Scientist: Which surface of the target does this binder cover?

Colleague: The target is the ribonuclease P protein component from Bacillales. The 83-residue minibinder lies across the face of its beta sheet and reaches the flanking helices and loops. Every structure and binding outcome here is computed, and none is measured.

Scientist: The target sequence is: MMKKRYRIKKEKDFKLMFKRGKSYANRQFVVYLRQNDEIPHLRLGISVSKRLGNAVKRNQIKRRIRAFYQLHKTELKPREYVVIARNPVKDMNYHEMEKSLLHVLKIAKCIK

The binder starts as: EELSEKEMRRYLMLLAIAYMYQKISEQFDEAEKNGEEIDGVVVELPPEAFKNLDELEKLLKEFLEEFDVDGLFEGEDEDEENQ

Modelled complex:
Amino acid sequence: MMKKRYRIKKEKDFKLMFKRGKSYANRQFVVYLRQNDEIPHLRLGISVSKRLGNAVKRNQIKRRIRAFYQLHKTELKPREYVVIARNPVKDMNYHEMEKSLLHVLKIAKCIK
Amino acid sequence: EELSEKEMRRYLMLLAIAYMYQKISEQFDEAEKNGEEIDGVVVELPPEAFKNLDELEKLLKEFLEEFDVDGLFEGEDEDEENQ
Repeated sequence: MMKKRYRIKKEKDFKLMFKRGKSYANRQFVVYLRQNDEIPHLRLGISVSKRLGNAVKRNQIKRRIRAFYQLHKTELKPREYVVIARNPVKDMNYHEMEKSLLHVLKIAKCIK
Repeated sequence: EELSEKEMRRYLMLLAIAYMYQKISEQFDEAEKNGEEIDGVVVELPPEAFKNLDELEKLLKEFLEEFDVDGLFEGEDEDEENQ
């Protein structure tokens, strides 16, 4: 009995869901974007590589990403963002992270 | 046994993320092998990606070994009716 996996039976539905998602990346971050017409503000999900460090380090990185989004939220398009921090983030300070995040978000055309 | 609509959307989102993350990683790995600099990468899902659901699930399993996705979109969740 295959309870863990919901079978996707309609090719059309699957294609529509996947076509709406795009990922943009530089060496430090991957940003997955979803359009969500029902939410008038941005949403933020954060995933950090376990290889970046222990829980304290990973939480520090998450807090910096949240601080970046809070600081810039009026400058960003109101979309669903999943930000994935890759291994090079391990040695970055906030200003380096801010520059890299702005860079990838510009590639994604998310700056108002 | 049965996934709610929200659980299904999250699952499909994670499959998409895992696929695109793998493709991004391949592009950076190839550029590194060739000594090339790349400024950024954009990846979309091809229409045919769903035909290889078993492969997508393998990629998701590998992604979850490296990344924690628990609590994604927590706190701002509109999921109050299913609590």

Is Asp39Ser + Glu76Gln predicted to gain or lose affinity? Both are binder loop positions: Asp39 hydrogen-bonds to target His103, while Glu76 grazes target Arg43 and Leu44.

Colleague: Likely neither; predicted affinity holds, and the parent sequence, our best so far, stays. Ser39 loses the hydrogen bond and Gln76 remains peripheral, suggesting that the bond is dispensable.

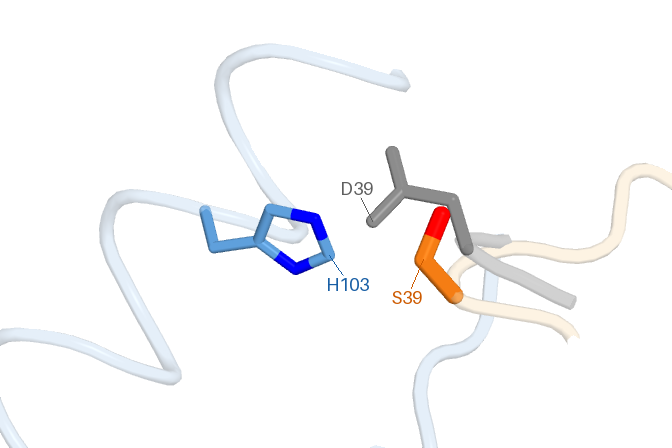
Asp39Ser beside target His103, with the old side chain gray, the new one orange and target residues blue. The close-ups each come from a single predicted structure, whose polar contacts are dashed; the description keeps to bonds found in a majority of the models.

Scientist: Would the predicted binding of Met8Val + Ile24Trp be weaker or stronger? In the binder's first helix, Met8 brushes target Tyr6, and Ile24 rests on target Ala25 and Val30.

Colleague: Weaker, the prediction says. Val8 meets target Tyr6, and Trp24 adds target Ser23 and Tyr24, but binder Val41 loses its backbone hydrogen bond to target Ala25. The bulky indole may disturb that strand pairing.

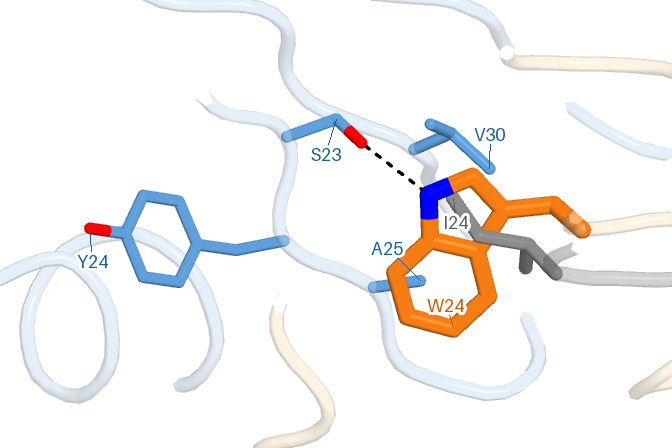
Ile24Trp with target Ser23, Tyr24, Ala25 and Val30.

Scientist: Is Glu5Pro + Leu72Ile expected to keep, gain or lose binding? Glu5, in the first helix, has no steady contact; loop residue Leu72 lies against target Gly45, Ile46 and Val82.

Colleague: It is expected to gain, and becomes the parent sequence. Pro5 stays free, Ile72 touches target Ser47 and Val82, and binder Gly71 gains a backbone bond to target Ile46. The beta-branched isoleucine may favor an extended backbone along that strand.

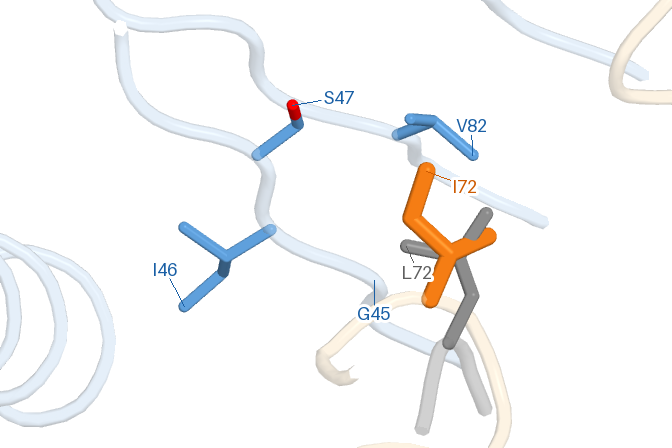
Leu72Ile with target Gly45, Ile46, Ser47 and Val82.

Scientist: How does Glu80Asp + Glu81Asp rank against the parent sequence? Neither tail residue has a lasting target contact.

Colleague: Level in predicted binding, so it is not kept. The aspartates also lack partners, and shortening free side chains while preserving their charge probably matters little.

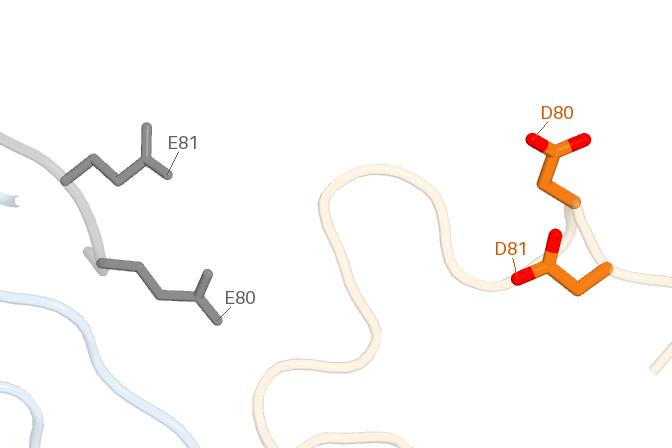
Glu80Asp + Glu81Asp, with the old binder laid onto the new pose and no target residue near enough to draw.

Scientist: Suppose Pro5Glu + Ile38Leu is present. Neither Pro5 nor loop residue Ile38 steadily touches the target. Is this expected to be a poorer binder?

Colleague: No, it is predicted to be about as good, and the parent sequence stays. Neither replacement engages the target. Since the proline seems dispensable, Leu72Ile probably explains the earlier gain.

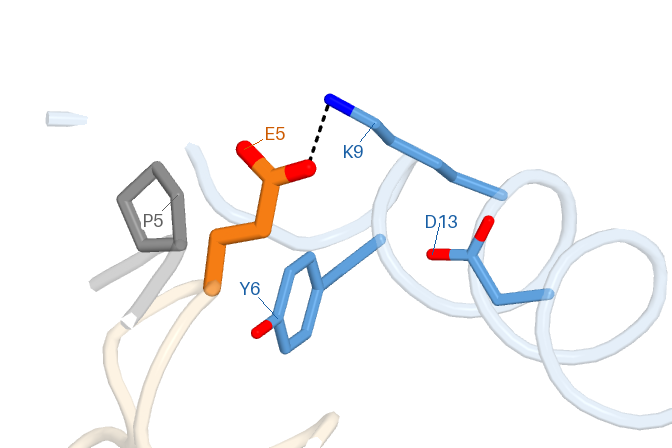
Pro5Glu with target Tyr6, Lys9 and Asp13.

Scientist: Does Glu2Leu + Asp70Tyr improve, impair or maintain predicted binding? Glu2 is free near the binder's start; loop residue Asp70 forms a salt bridge with target Lys62.

Colleague: It likely impairs modelled binding. Leu2 stays free. Tyr70 contacts target Ile46, Val48 and Lys62, taking over the backbone bond from binder Gly71. The added packing may not repay losing a charge pair on this basic surface.

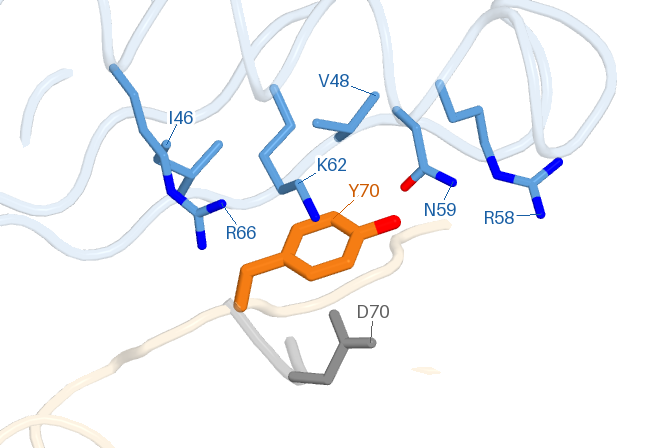
Asp70Tyr with target Ile46, Val48, Arg58, Asn59, Lys62 and Arg66.

Scientist: Is Glu80Asp + Asn82Asp expected to gain or lose affinity? In the tail, Glu80 is free and Asn82 skims target Pro40 and His41.

Colleague: Neither, by the prediction, so the parent sequence stands. Neither aspartate holds a contact, and the extra negative charge apparently finds no partner.

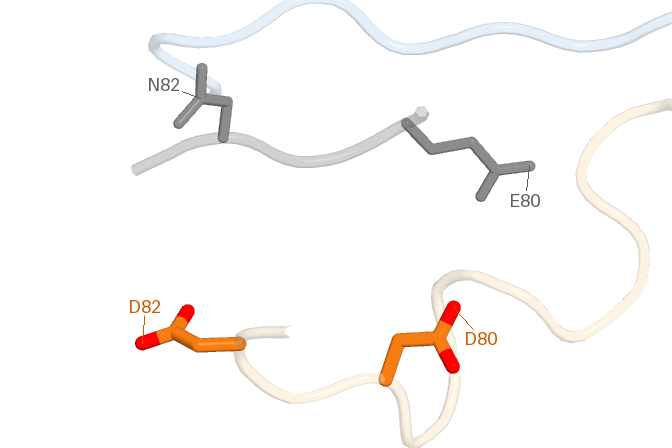
Glu80Asp + Asn82Asp, with the old binder laid onto the new pose and no target residue within drawing range.

Scientist: Would Leu45Val + Phe50Trp make predicted binding weaker or stronger? Loop residue Leu45 touches target Phe18; Phe50, in the second helix, touches target Glu11, Phe14 and Lys15.

Colleague: Stronger, as modelled, and this candidate becomes the parent sequence. Val45 has no steady contact, while Trp50 settles against target Met17 and Arg20. A broad indole suits methionine and arginine side chains, which may explain the gain, though neither mutation is tested alone.

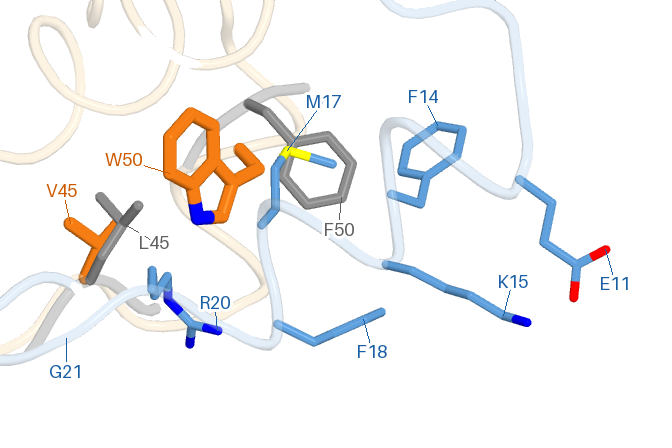
Leu45Val + Phe50Trp with target Glu11, Phe14, Lys15, Met17, Phe18 and Arg20.

Scientist: Is Glu57Tyr + Ile72Tyr predicted to keep, gain or lose binding? Glu57, in the third helix, is free, and Ile72 sits on target Ser47 and Val82.

Colleague: It is expected to lose a great deal. No reliable pose emerges, so contacts cannot explain why. Tyrosine may be too bulky at binder position 72, but Glu57Tyr could also contribute.

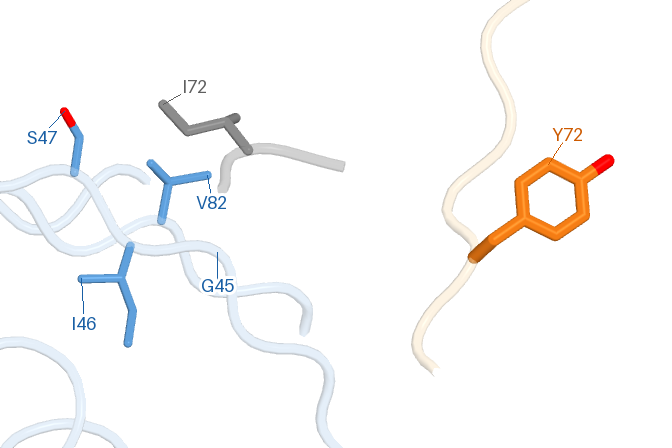
Ile72Tyr laid onto the earlier design's pose, with target Gly45, Ile46, Ser47 and Val82.

Scientist: Where does Leu64Glu + Phe67Asn rank? Leu64, in the third helix, makes a backbone hydrogen bond to target Lys50; loop residue Phe67 covers target Ser47, Val48, Ser49 and Ile84.

Colleague: Level in predicted binding, and it is not adopted. Glu64 keeps the bond, while Asn67 makes only glancing contact. Binder Asp68 gains salt bridges to target Arg58 and Lys62 and a backbone bond to target Val48, perhaps offsetting the lost ring.

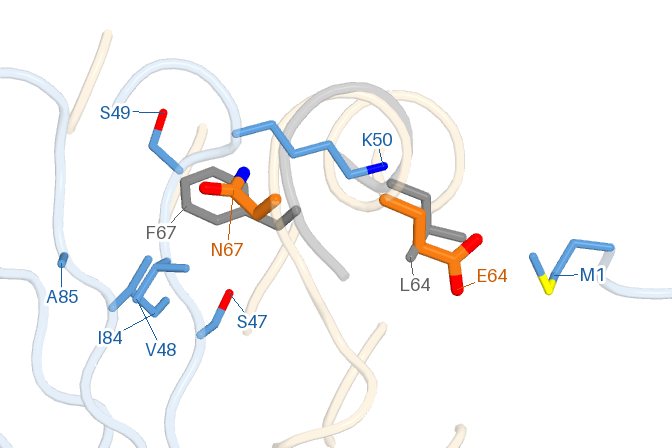
Leu64Glu + Phe67Asn with target Ser47, Val48, Ser49, Lys50 and Ile84.

Scientist: Suppose we have Glu44Thr + Phe63Tyr. Loop residue Glu44 leans on target Lys22, and third-helix Phe63 on target Ile84. Is the binder expected to be poorer?

Colleague: Yes, it is predicted to be poorer. Both contacts persist and Tyr63 hydrogen-bonds to target Ser47, but binder Trp50 leaves target Met17 and binder Glu66 leaves target Ser49. Either removing an acid beside lysine or accommodating a new hydroxyl could be responsible.

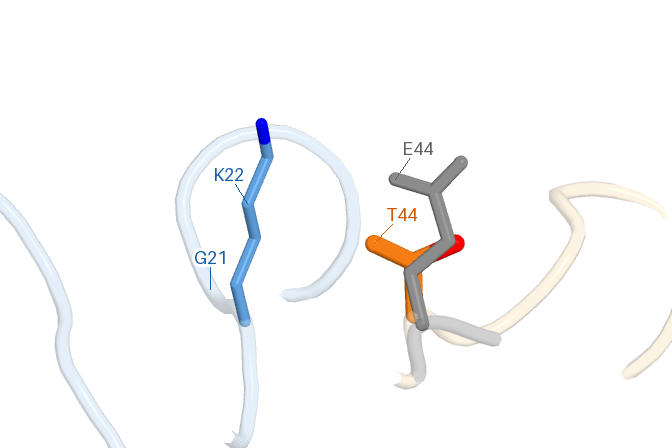
Glu44Thr with target Gly21 and Lys22.

Scientist: Estimate whether Met8Arg + Glu65Ile improves, impairs or maintains predicted binding. Met8 now rests on target Tyr6; Glu65, in the third helix, just reaches target Lys50.

Colleague: It severely impairs computed binding. The pose shifts, Arg8 only grazes target Asp13, and Ile65 holds no contact. Both mutations make the binder more positive, which may suit this basic target poorly, and the methionine's packing is gone too.

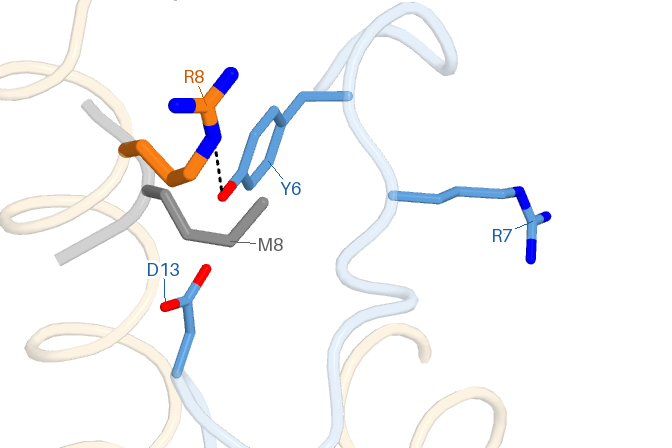
Met8Arg with target Tyr6, Arg7 and Asp13.

Scientist: Is Ile17Val + Leu60Ala expected to gain or lose affinity? First-helix Ile17 touches target Tyr32 and Val82; third-helix Leu60 touches target Met2.

Colleague: Predicted affinity falls. The binder shifts, Val17 retains only target Tyr32, and Ala60 loses contact. The smaller side chains probably leave hydrophobic space unfilled.

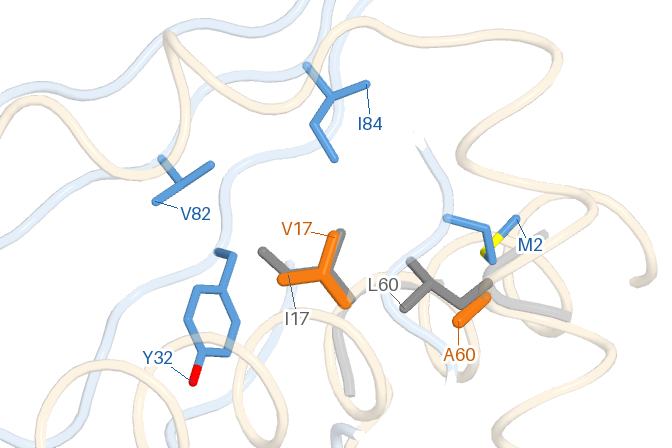
Ile17Val + Leu60Ala with target Met2, Tyr32, Val82 and Ile84.

Scientist: Would the modelled binding of Glu44Leu + Trp50Tyr be weaker or stronger? Glu44 contacts target Lys22, and Trp50 contacts target Met17 and Arg20.

Colleague: Much weaker, according to the prediction. In an altered pose, Leu44 scarcely reaches target Lys22, and Tyr50 lies on target Phe14 and Lys15, much like the original phenylalanine. This fits a preference for tryptophan, although both candidates that replace binder Glu44 fare worse, so the acid may matter too.

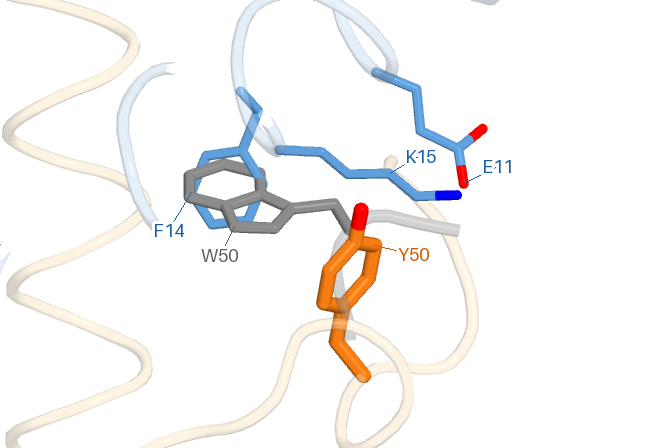
Trp50Tyr with target Glu11, Phe14 and Lys15, the old binder laid onto the new pose.

Scientist: Is Glu66Thr + Ile72Met expected to keep, gain or lose binding? Glu66, ending the third helix, contacts target Ser49 and Arg51 and bonds to the backbone of target Lys50. Ile72 touches target Ser47 and Val82.

Colleague: It is expected to keep it, leaving the parent sequence in place. Thr66 retains only the backbone bond; Met72 touches target Val82 and pairs with the backbone of target Ile46. Backbone bonding may sustain this stretch, and flexible methionine seems to fit.

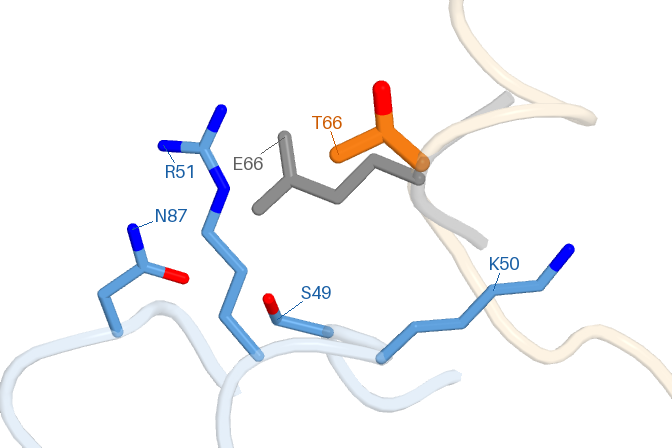
Glu66Thr with target Ser49, Lys50, Arg51 and Asn87.

Scientist: How should Tyr21Trp + Leu64Glu rank? First-helix Tyr21 nestles against target Val30, Ile84 and Arg86, and Leu64 has its backbone bond to target Lys50.

Colleague: Far below the parent sequence in predicted binding, with no trustworthy pose to interpret. Leu64Glu is tolerated in an earlier candidate, so suspicion falls on tryptophan crowding the sheet.

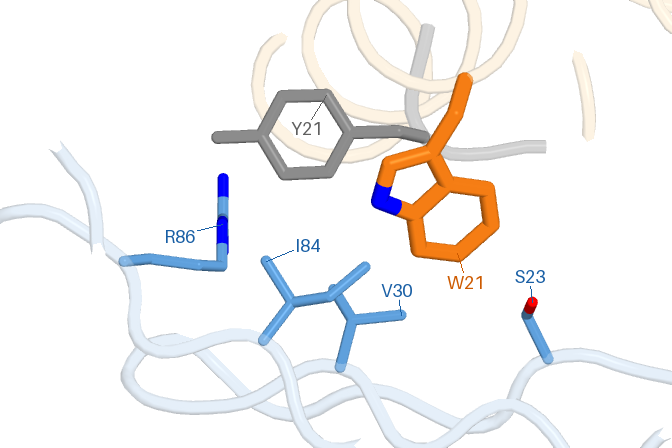
Tyr21Trp laid onto the earlier design's pose, with target Ser23, Val30, Ile84 and Arg86.

Scientist: Which design is best overall?

Colleague: The one carrying Glu5Pro + Leu45Val + Phe50Trp + Leu72Ile. It is predicted to bind far better than the start, with a confidently modelled interface.

Its sequence is: EELSPKEMRRYLMLLAIAYMYQKISEQFDEAEKNGEEIDGVVVEVPPEAWKNLDELEKLLKEFLEEFDVDGIFEGEDEDEENQ

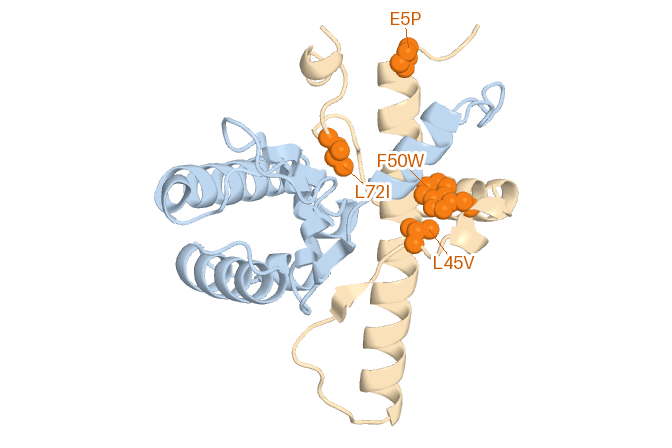
The final complex, with the target pale blue, the binder pale orange and side chains that differ from the start as orange spheres.

Scientist: What does this target want from a binder?

Colleague: The predictions favor closely fitted hydrophobic side chains on its sheet: binder Ile17, Tyr21, Ile24 and Phe63 over target Val30, Tyr32, Val82 and Ile84. Backbone bonds flank that patch, from binder Val41 and Val43 to target Ala25 and Ser23, and from binder Glu66 and Gly71 to target Lys50 and Ile46.

On the binder, they also favor tryptophan at 50, isoleucine or methionine at 72, and keeping Met8, Leu60 and the acids at 44, 65 and 70. Because the mutations come in pairs, these individual preferences are inferences. The predictions argue against tryptophan at 21 or 24, tyrosine at 72, shrinking the residues at 17 and 60, and making the interface more positive. Small changes to the tail appear to offer little.